# A minibinder against Sm protein F

The target was Sm protein F, from Opisthokonta: MPDFPVNPKPFLQQQIGKKVLIRLKWGLEYKGFLVSTDSYMNFQLANTEEIQDGKSNGTLGEVFIRCNNVLYLRELNEEE

The starting design was a 94-residue minibinder: PPPLTLDDLRERLRATFADLRARGLTEISEAEFEEVFAEFAARYEGRGVDFDEVLLSVRLSVNEIQTAEDFREFLRRQGDYYEEEGRRALRAAQ

Computed backbone of the complex, before any changes:
């Protein structure tokens, strides 16, 4: 049985250090390692790949993403 | 900014699941989404549930919410949790 998170703050803290995909409302995606999150709902990613319309636009290093632009965030496994 | 309404939550979650569906990342159909959300709305409207927190929790858990049954159970747990948290906050303010 999956262990559903109830409180998003502890769950988001648990994602620090993991590889994630963040999808924005406008069809842009960012793949990278979650470095930090703060009380202003900013996400800092490292080793970030920008993906647009299914195609990589290359690696951008560090990227800051505001939560209000996010459609969803999901953990990626090693193969993604 | 003002707290999300139930209608705000519905529209934002609908957008999230529409995208997941378009990308093949969910088993939840449009009809199933509407049915499950309607059950949540009927149960928790007016009960002090923090819909901003529910929205965030769902958007962070999309890998775990694969079927309509997953979504129904997830939302019930969120609704019960935040309904209880709201009651505690009101008692503490008295």
């Amino acid at each position: 049985m999956p262990d559903f998170p109830v409180n998003p703050k502890p769950f988001l803290q648990q994602q620090i250090g993991k590889k994630v995909l963040i999808r924005l409302k406008w069809g842009l995606e960012y793949k990278g390692f979650l470095v930090s999150t703060d009380s202003y709902m900013n996400f800092q990613l490292a080793n970030t790949e920008e993906i647009q319309d299914g195609k990589s636009n290359g690696t951008l290093g560090e990227v800051f993403i505001r939560c209000n632009n996010v459609l969803y965030l999901r953990e990626l496994n090693e193969e993604e | 900014p003002p707290p999300l309404t139930l209608d705000d939550l519905r529209e934002r979650l609908r957008a999230t699941f529409a995208d997941l569906r378009a990308r093949g990342l969910t088993e939840i159909s449009e009809a199933e989404f509407e049915e499950v959300f309607a059950e949540f709305a009927a149960r928790y409207e007016g009960r002090g549930v923090d819909f901003d927190e529910v929205l965030l929790s769902v958007r962070l858990s999309v890998n775990e919410i694969q079927t309509a049954e997953d979504f129904r159970e997830f939302l019930r747990r969120q609704g019960d949790y935040y309904e209880e948290e709201g009651r505690r906050a009101l008692r503490a303010a008295q």

At the start, binder helices 1 and 3 met the target's strand from Leu71 to Glu75. Helix 3 also reached the target helix bearing Pro8 and Leu12, while helix 4 lay against the target's N-terminal tail. All structures and binding effects described here were computed, and none were measured.

## Helix 3 and the edges of the site

With Leu60→Glu in place, predicted binding fell. In helix 3, leucine had nestled against target Pro8, Leu12 and Leu73. Glutamate touched target Phe11 and Leu12 and hydrogen-bonded to the latter's backbone, but the binder shifted position. A charge probably suited this hydrophobic patch poorly.

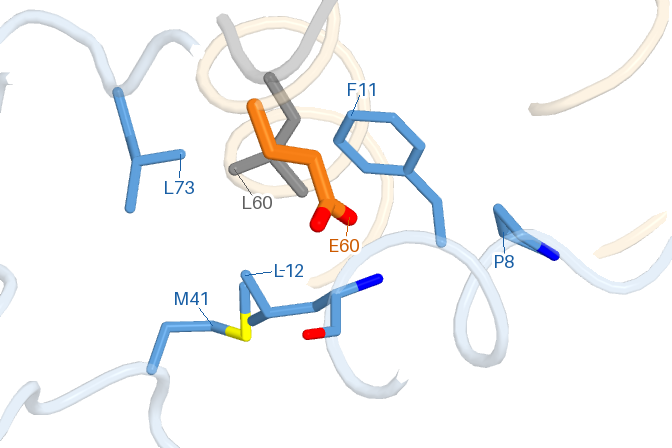
Leu60→Glu near target Pro8, Phe11, Leu12 and Leu73, with the old side chain gray, the new one orange and target residues blue. The close-ups each come from a single predicted structure, whose polar contacts are dashed; the text goes by what most predictions agree on, which may be fewer bonds.

For the Glu73→Val variant, the interface was predicted to bind worse. This helix 4 glutamate had rested on target Phe4, whereas valine, perhaps too short, made no lasting contact. Nearby, binder Arg77 also left that ring.

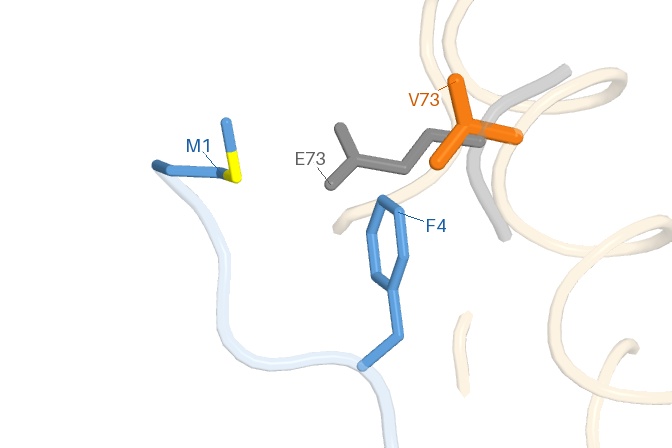
Glu73→Val with target Met1 and Phe4.

After Arg23→Tyr, the binder showed a large loss in predicted affinity. Its helix 1 arginine had lain against the target's own Arg23, despite their like charges. The variant could not be placed reliably on the target, so the structural cause remained uncertain.

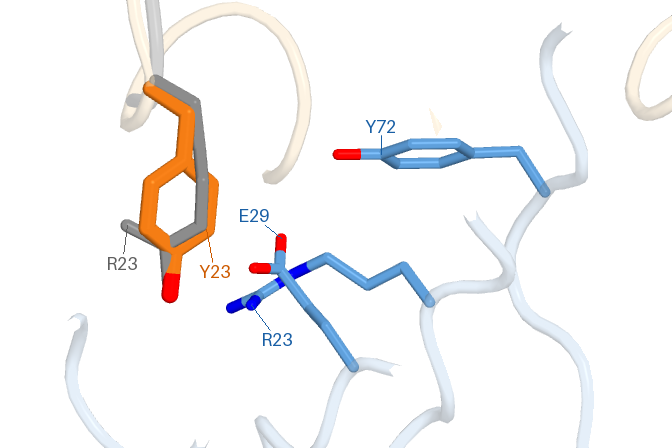
Arg23→Tyr, overlaid on the earlier design's pose, with target Arg23, Glu29 and Tyr72.

When the binder underwent Leu25→Ile, the complex was expected to form less readily. Leucine in this loop had leaned on target Arg74, while isoleucine only grazed target Tyr72 and Arg74. The two side chains are isomers, so shape probably mattered more than hydrophobicity.

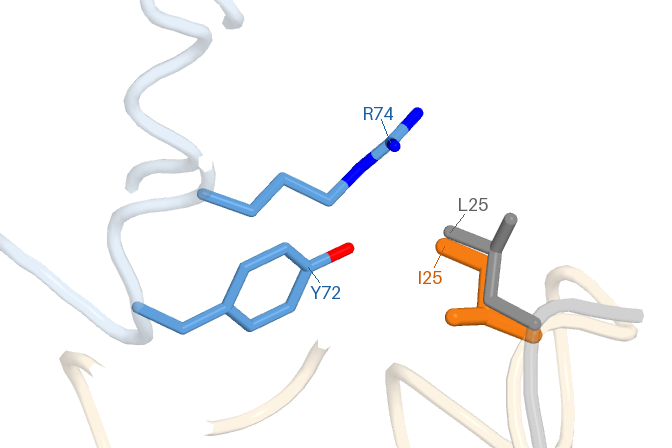
Leu25→Ile beside target Tyr72 and Arg74.

## The middle of helix 3

The predicted verdict on Arg59→Ile was favorable, and this design became the running best. Arginine had hydrogen-bonded to the backbone of target Val70 and Leu71 and packed against target Leu71 and Tyr72. Isoleucine gave up those side-chain hydrogen bonds but kept the Tyr72 contact and a backbone-to-backbone bond with target Leu73. A compact nonpolar group may have cost less to bury here than a flexible, charged one.

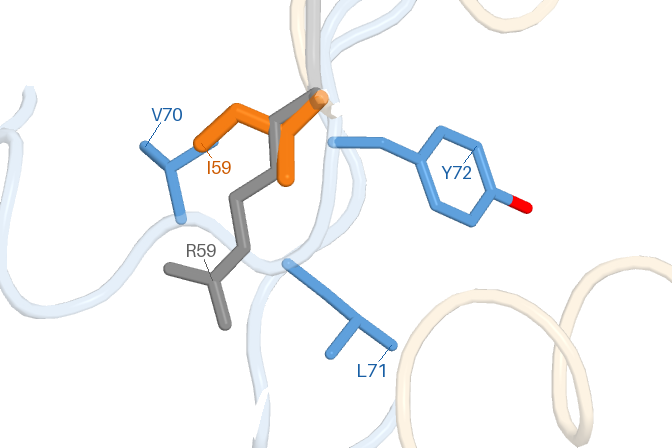
Arg59→Ile with target Val70, Leu71 and Tyr72.

With Leu56→Phe added, predicted binding stayed level. Leucine had touched target Pro8, and the larger ring reached target Met41 as well. The extra contact brought no evident advantage, and leucine stayed.

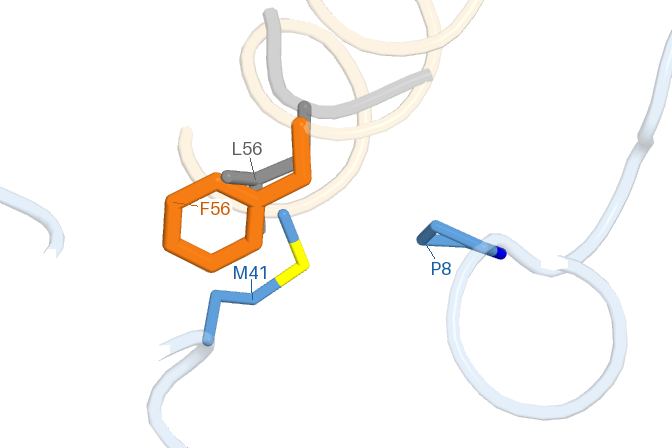
Leu56→Phe near target Pro8 and Met41.

## Helix 4 and the target's tail

The Phe74→Leu variant was predicted to bind about as well as the running best. Phenylalanine had met target Pro2 and Val6, whereas leucine met target Phe4. The tail seemed able to settle against either hydrophobic side chain.

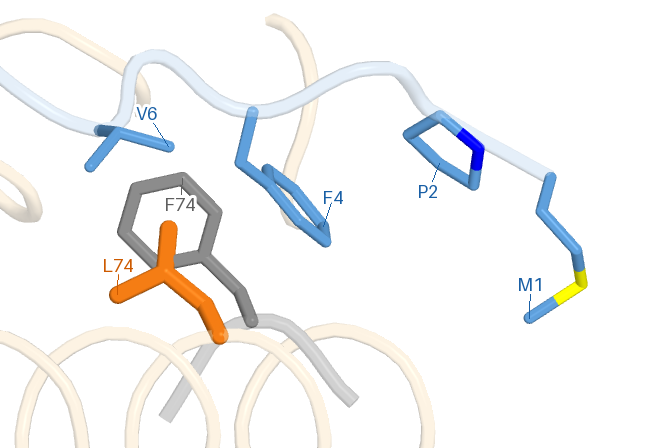
Phe74→Leu among target Met1, Pro2, Phe4 and Val6.

After Arg77→Asn, modelled affinity was roughly unchanged. Arginine had packed against target Phe4, which the shorter asparagine scarcely reached, and some helix 3 contacts rearranged. The arginine's contact therefore looked dispensable.

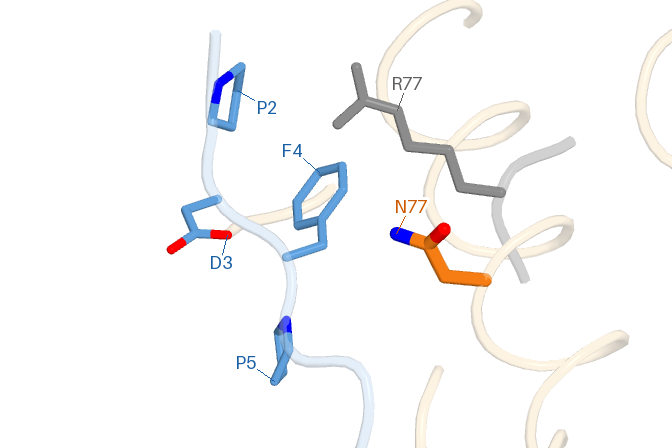
Arg77→Asn beside the target's tail from Pro2 to Pro5.

When the binder instead underwent Arg77→Met, the complex was expected to form about as readily. Methionine preserved the contact with target Phe4 without carrying a charge. Together, the two variants suggested that neither charge nor reach mattered much here.

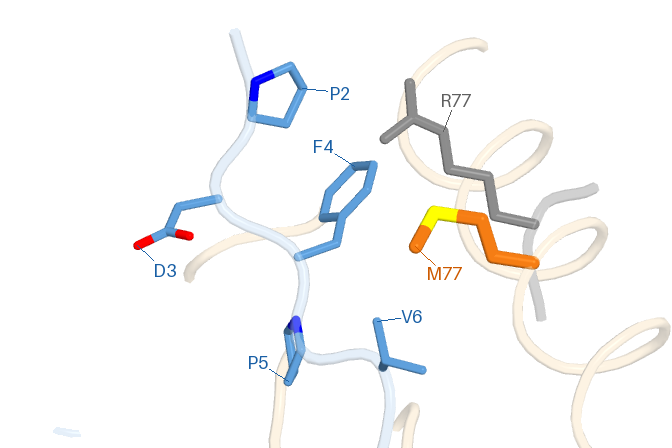
Arg77→Met beside the target's tail from Pro2 to Val6.

Tyr81→Trp was judged neutral in the prediction. Tyrosine had rested on target Pro5, and tryptophan rested on target Val6, apparently trading one nonpolar contact for another. None of these tail-facing mutations was carried forward.

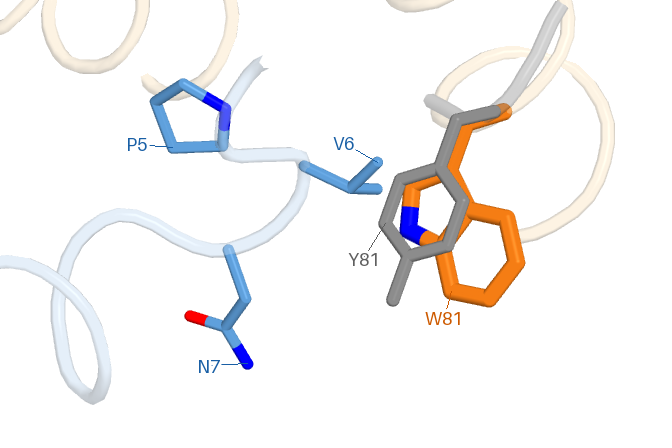
Tyr81→Trp with target Pro5, Val6 and Asn7.

## The end of helix 3 and neighboring helix 4

With Glu64→Arg in place, predicted binding rose, and this design, which retained Ile59, became the running best. Glutamate in helix 3 had touched only target Pro2. Arginine lay against target Phe4, Pro5 and Phe11 and formed a salt bridge with target Glu75, while binder Asn63 gained a hydrogen bond to target Arg74. Arginine probably helped in two ways, laying its long chain across nonpolar rings and presenting a complementary charge at its tip.

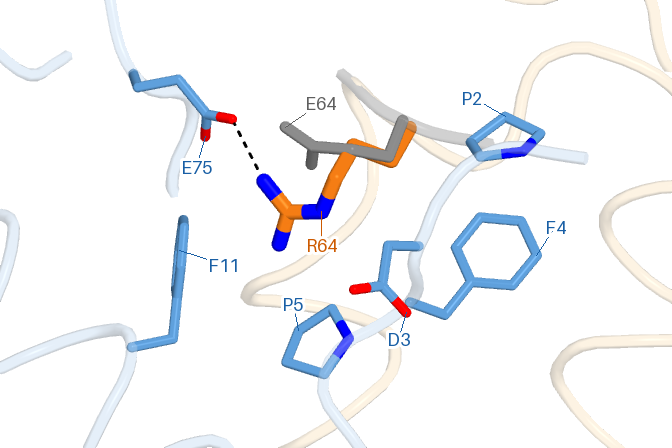
Glu64→Arg with target Phe4, Pro5, Phe11 and Glu75.

For the Val62→Gln variant, the modelled interface bound worse. Valine in helix 3 had packed against both target Tyr72 and Arg74, but glutamine kept only Tyr72, and binder Thr16 lost its hold on that ring. New contacts near the binder's N-terminus did not compensate. A small, branched nonpolar group seemed to fit better against the strand.

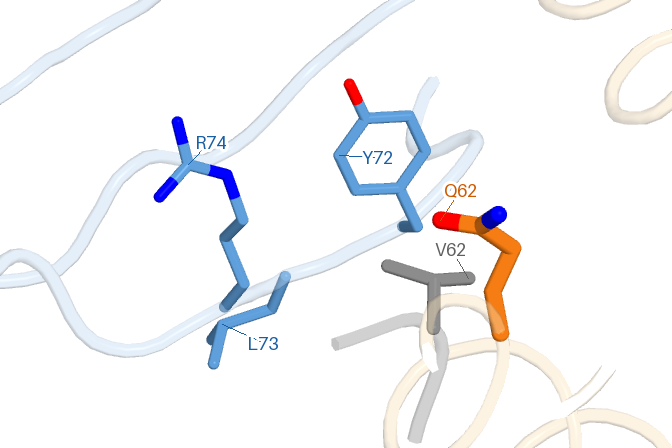
Val62→Gln over target Tyr72, Leu73 and Arg74.

After Gln78→Glu, predicted affinity was on a par with the running best, which stood. Glutamine in helix 4 had hydrogen-bonded to the backbone of target Pro5 and touched target Val6. Glutamate, lacking the amide donor, only brushed them. A new salt bridge between binder Arg23 and target Glu29 may have offset the loss.

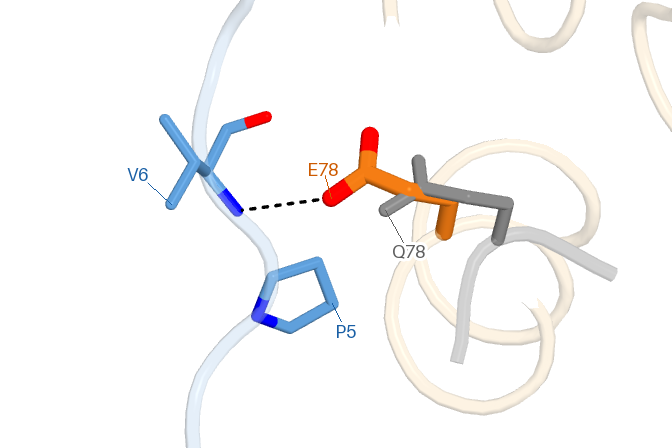
Gln78→Glu near target Pro5 and Val6.

## Helix 1 along the target's strand

When the binder underwent Arg12→His, the complex was expected to form about as readily. Arginine had hydrogen-bonded to the backbone of target Val70 while pressing against the similarly charged target Lys25. Histidine left the lysine, bonded to the backbone of target Val70 and Leu71, and packed against Leu71, with no net benefit.

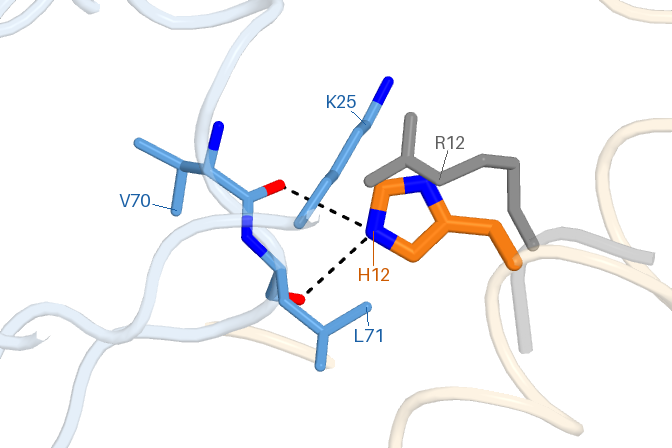
Arg12→His with target Lys25, Val70 and Leu71.

The computed verdict on Arg12→Gln was likewise neutral. Glutamine hydrogen-bonded to target Lys25 but lost the bond to target Val70. Since neither replacement helped, the pairing of like charges probably cost little, and arginine was retained.

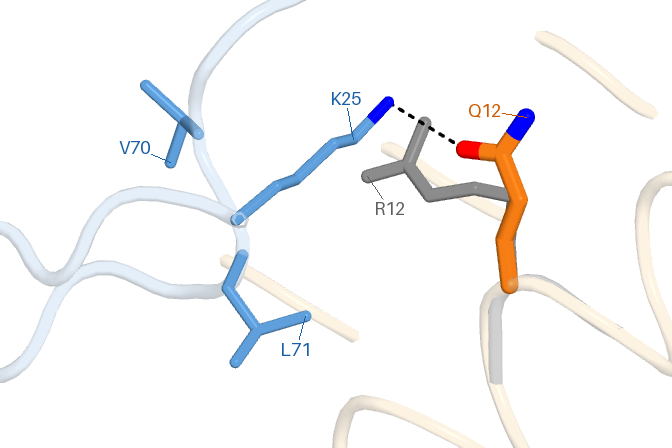
Arg12→Gln with target Lys25, Val70 and Leu71.

With Thr16→Tyr in place, predicted binding fell sharply. Threonine had hydrogen-bonded to the backbone of target Leu71 and fitted against target Leu71 and Tyr72. Tyrosine kept only the Tyr72 contact. Binder Asp19 also lost its hydrogen bond and packing with that ring, and binder Leu25 left target Arg74. The bulky side chain probably pried apart a closely fitted region.

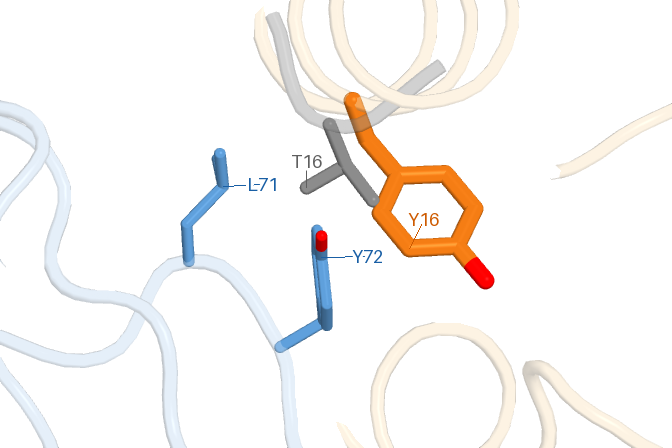
Thr16→Tyr against target Leu71 and Tyr72.

## The assembled interface

The best design overall carried Arg59→Ile + Glu64→Arg: PPPLTLDDLRERLRATFADLRARGLTEISEAEFEEVFAEFAARYEGRGVDFDEVLLSVILSVNRIQTAEDFREFLRRQGDYYEEEGRRALRAAQ

It was predicted to bind better than the starting design, and its interface was modelled with confidence.

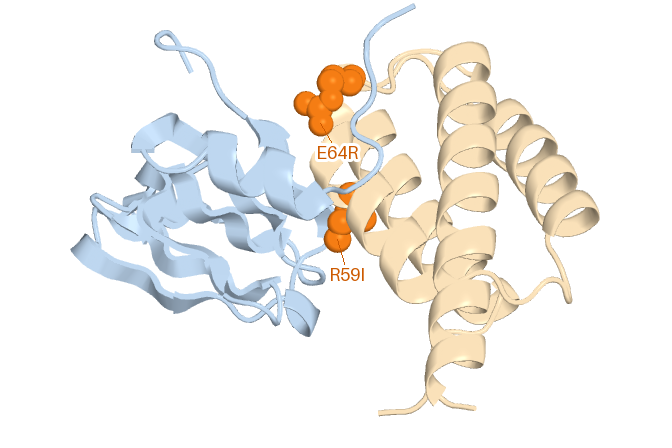
The final complex, with the target pale blue, the binder pale orange and the side chains changed from the start shown as orange spheres.

## What this target wants from a binder

The predictions favored a close fit along the target's strand from Leu71 to Glu75. That meant a small hydrogen-bonding residue at binder position 16, as threonine provided, and compact nonpolar side chains at binder Ile59 and Val62. Binder Asp19, never varied, paired with target Arg23 and Tyr72. Beside the strand, the models favored hydrophobic Leu60 on the binder against target Pro8 and Leu12, and a long, positive side chain at binder position 64 that reached from the target's tail to its Glu75.

Binder positions 12, 56, 74, 77, 78 and 81 tolerated the replacements tried, with little predicted gain or loss. The changes most strongly disfavored were tyrosines at binder positions 16 and 23, although the reason at 23 was unclear. The predictions also argued against an acidic residue at binder position 60, a longer polar one at 62, and replacing binder Leu25 or Glu73 with the β-branched residues tried there.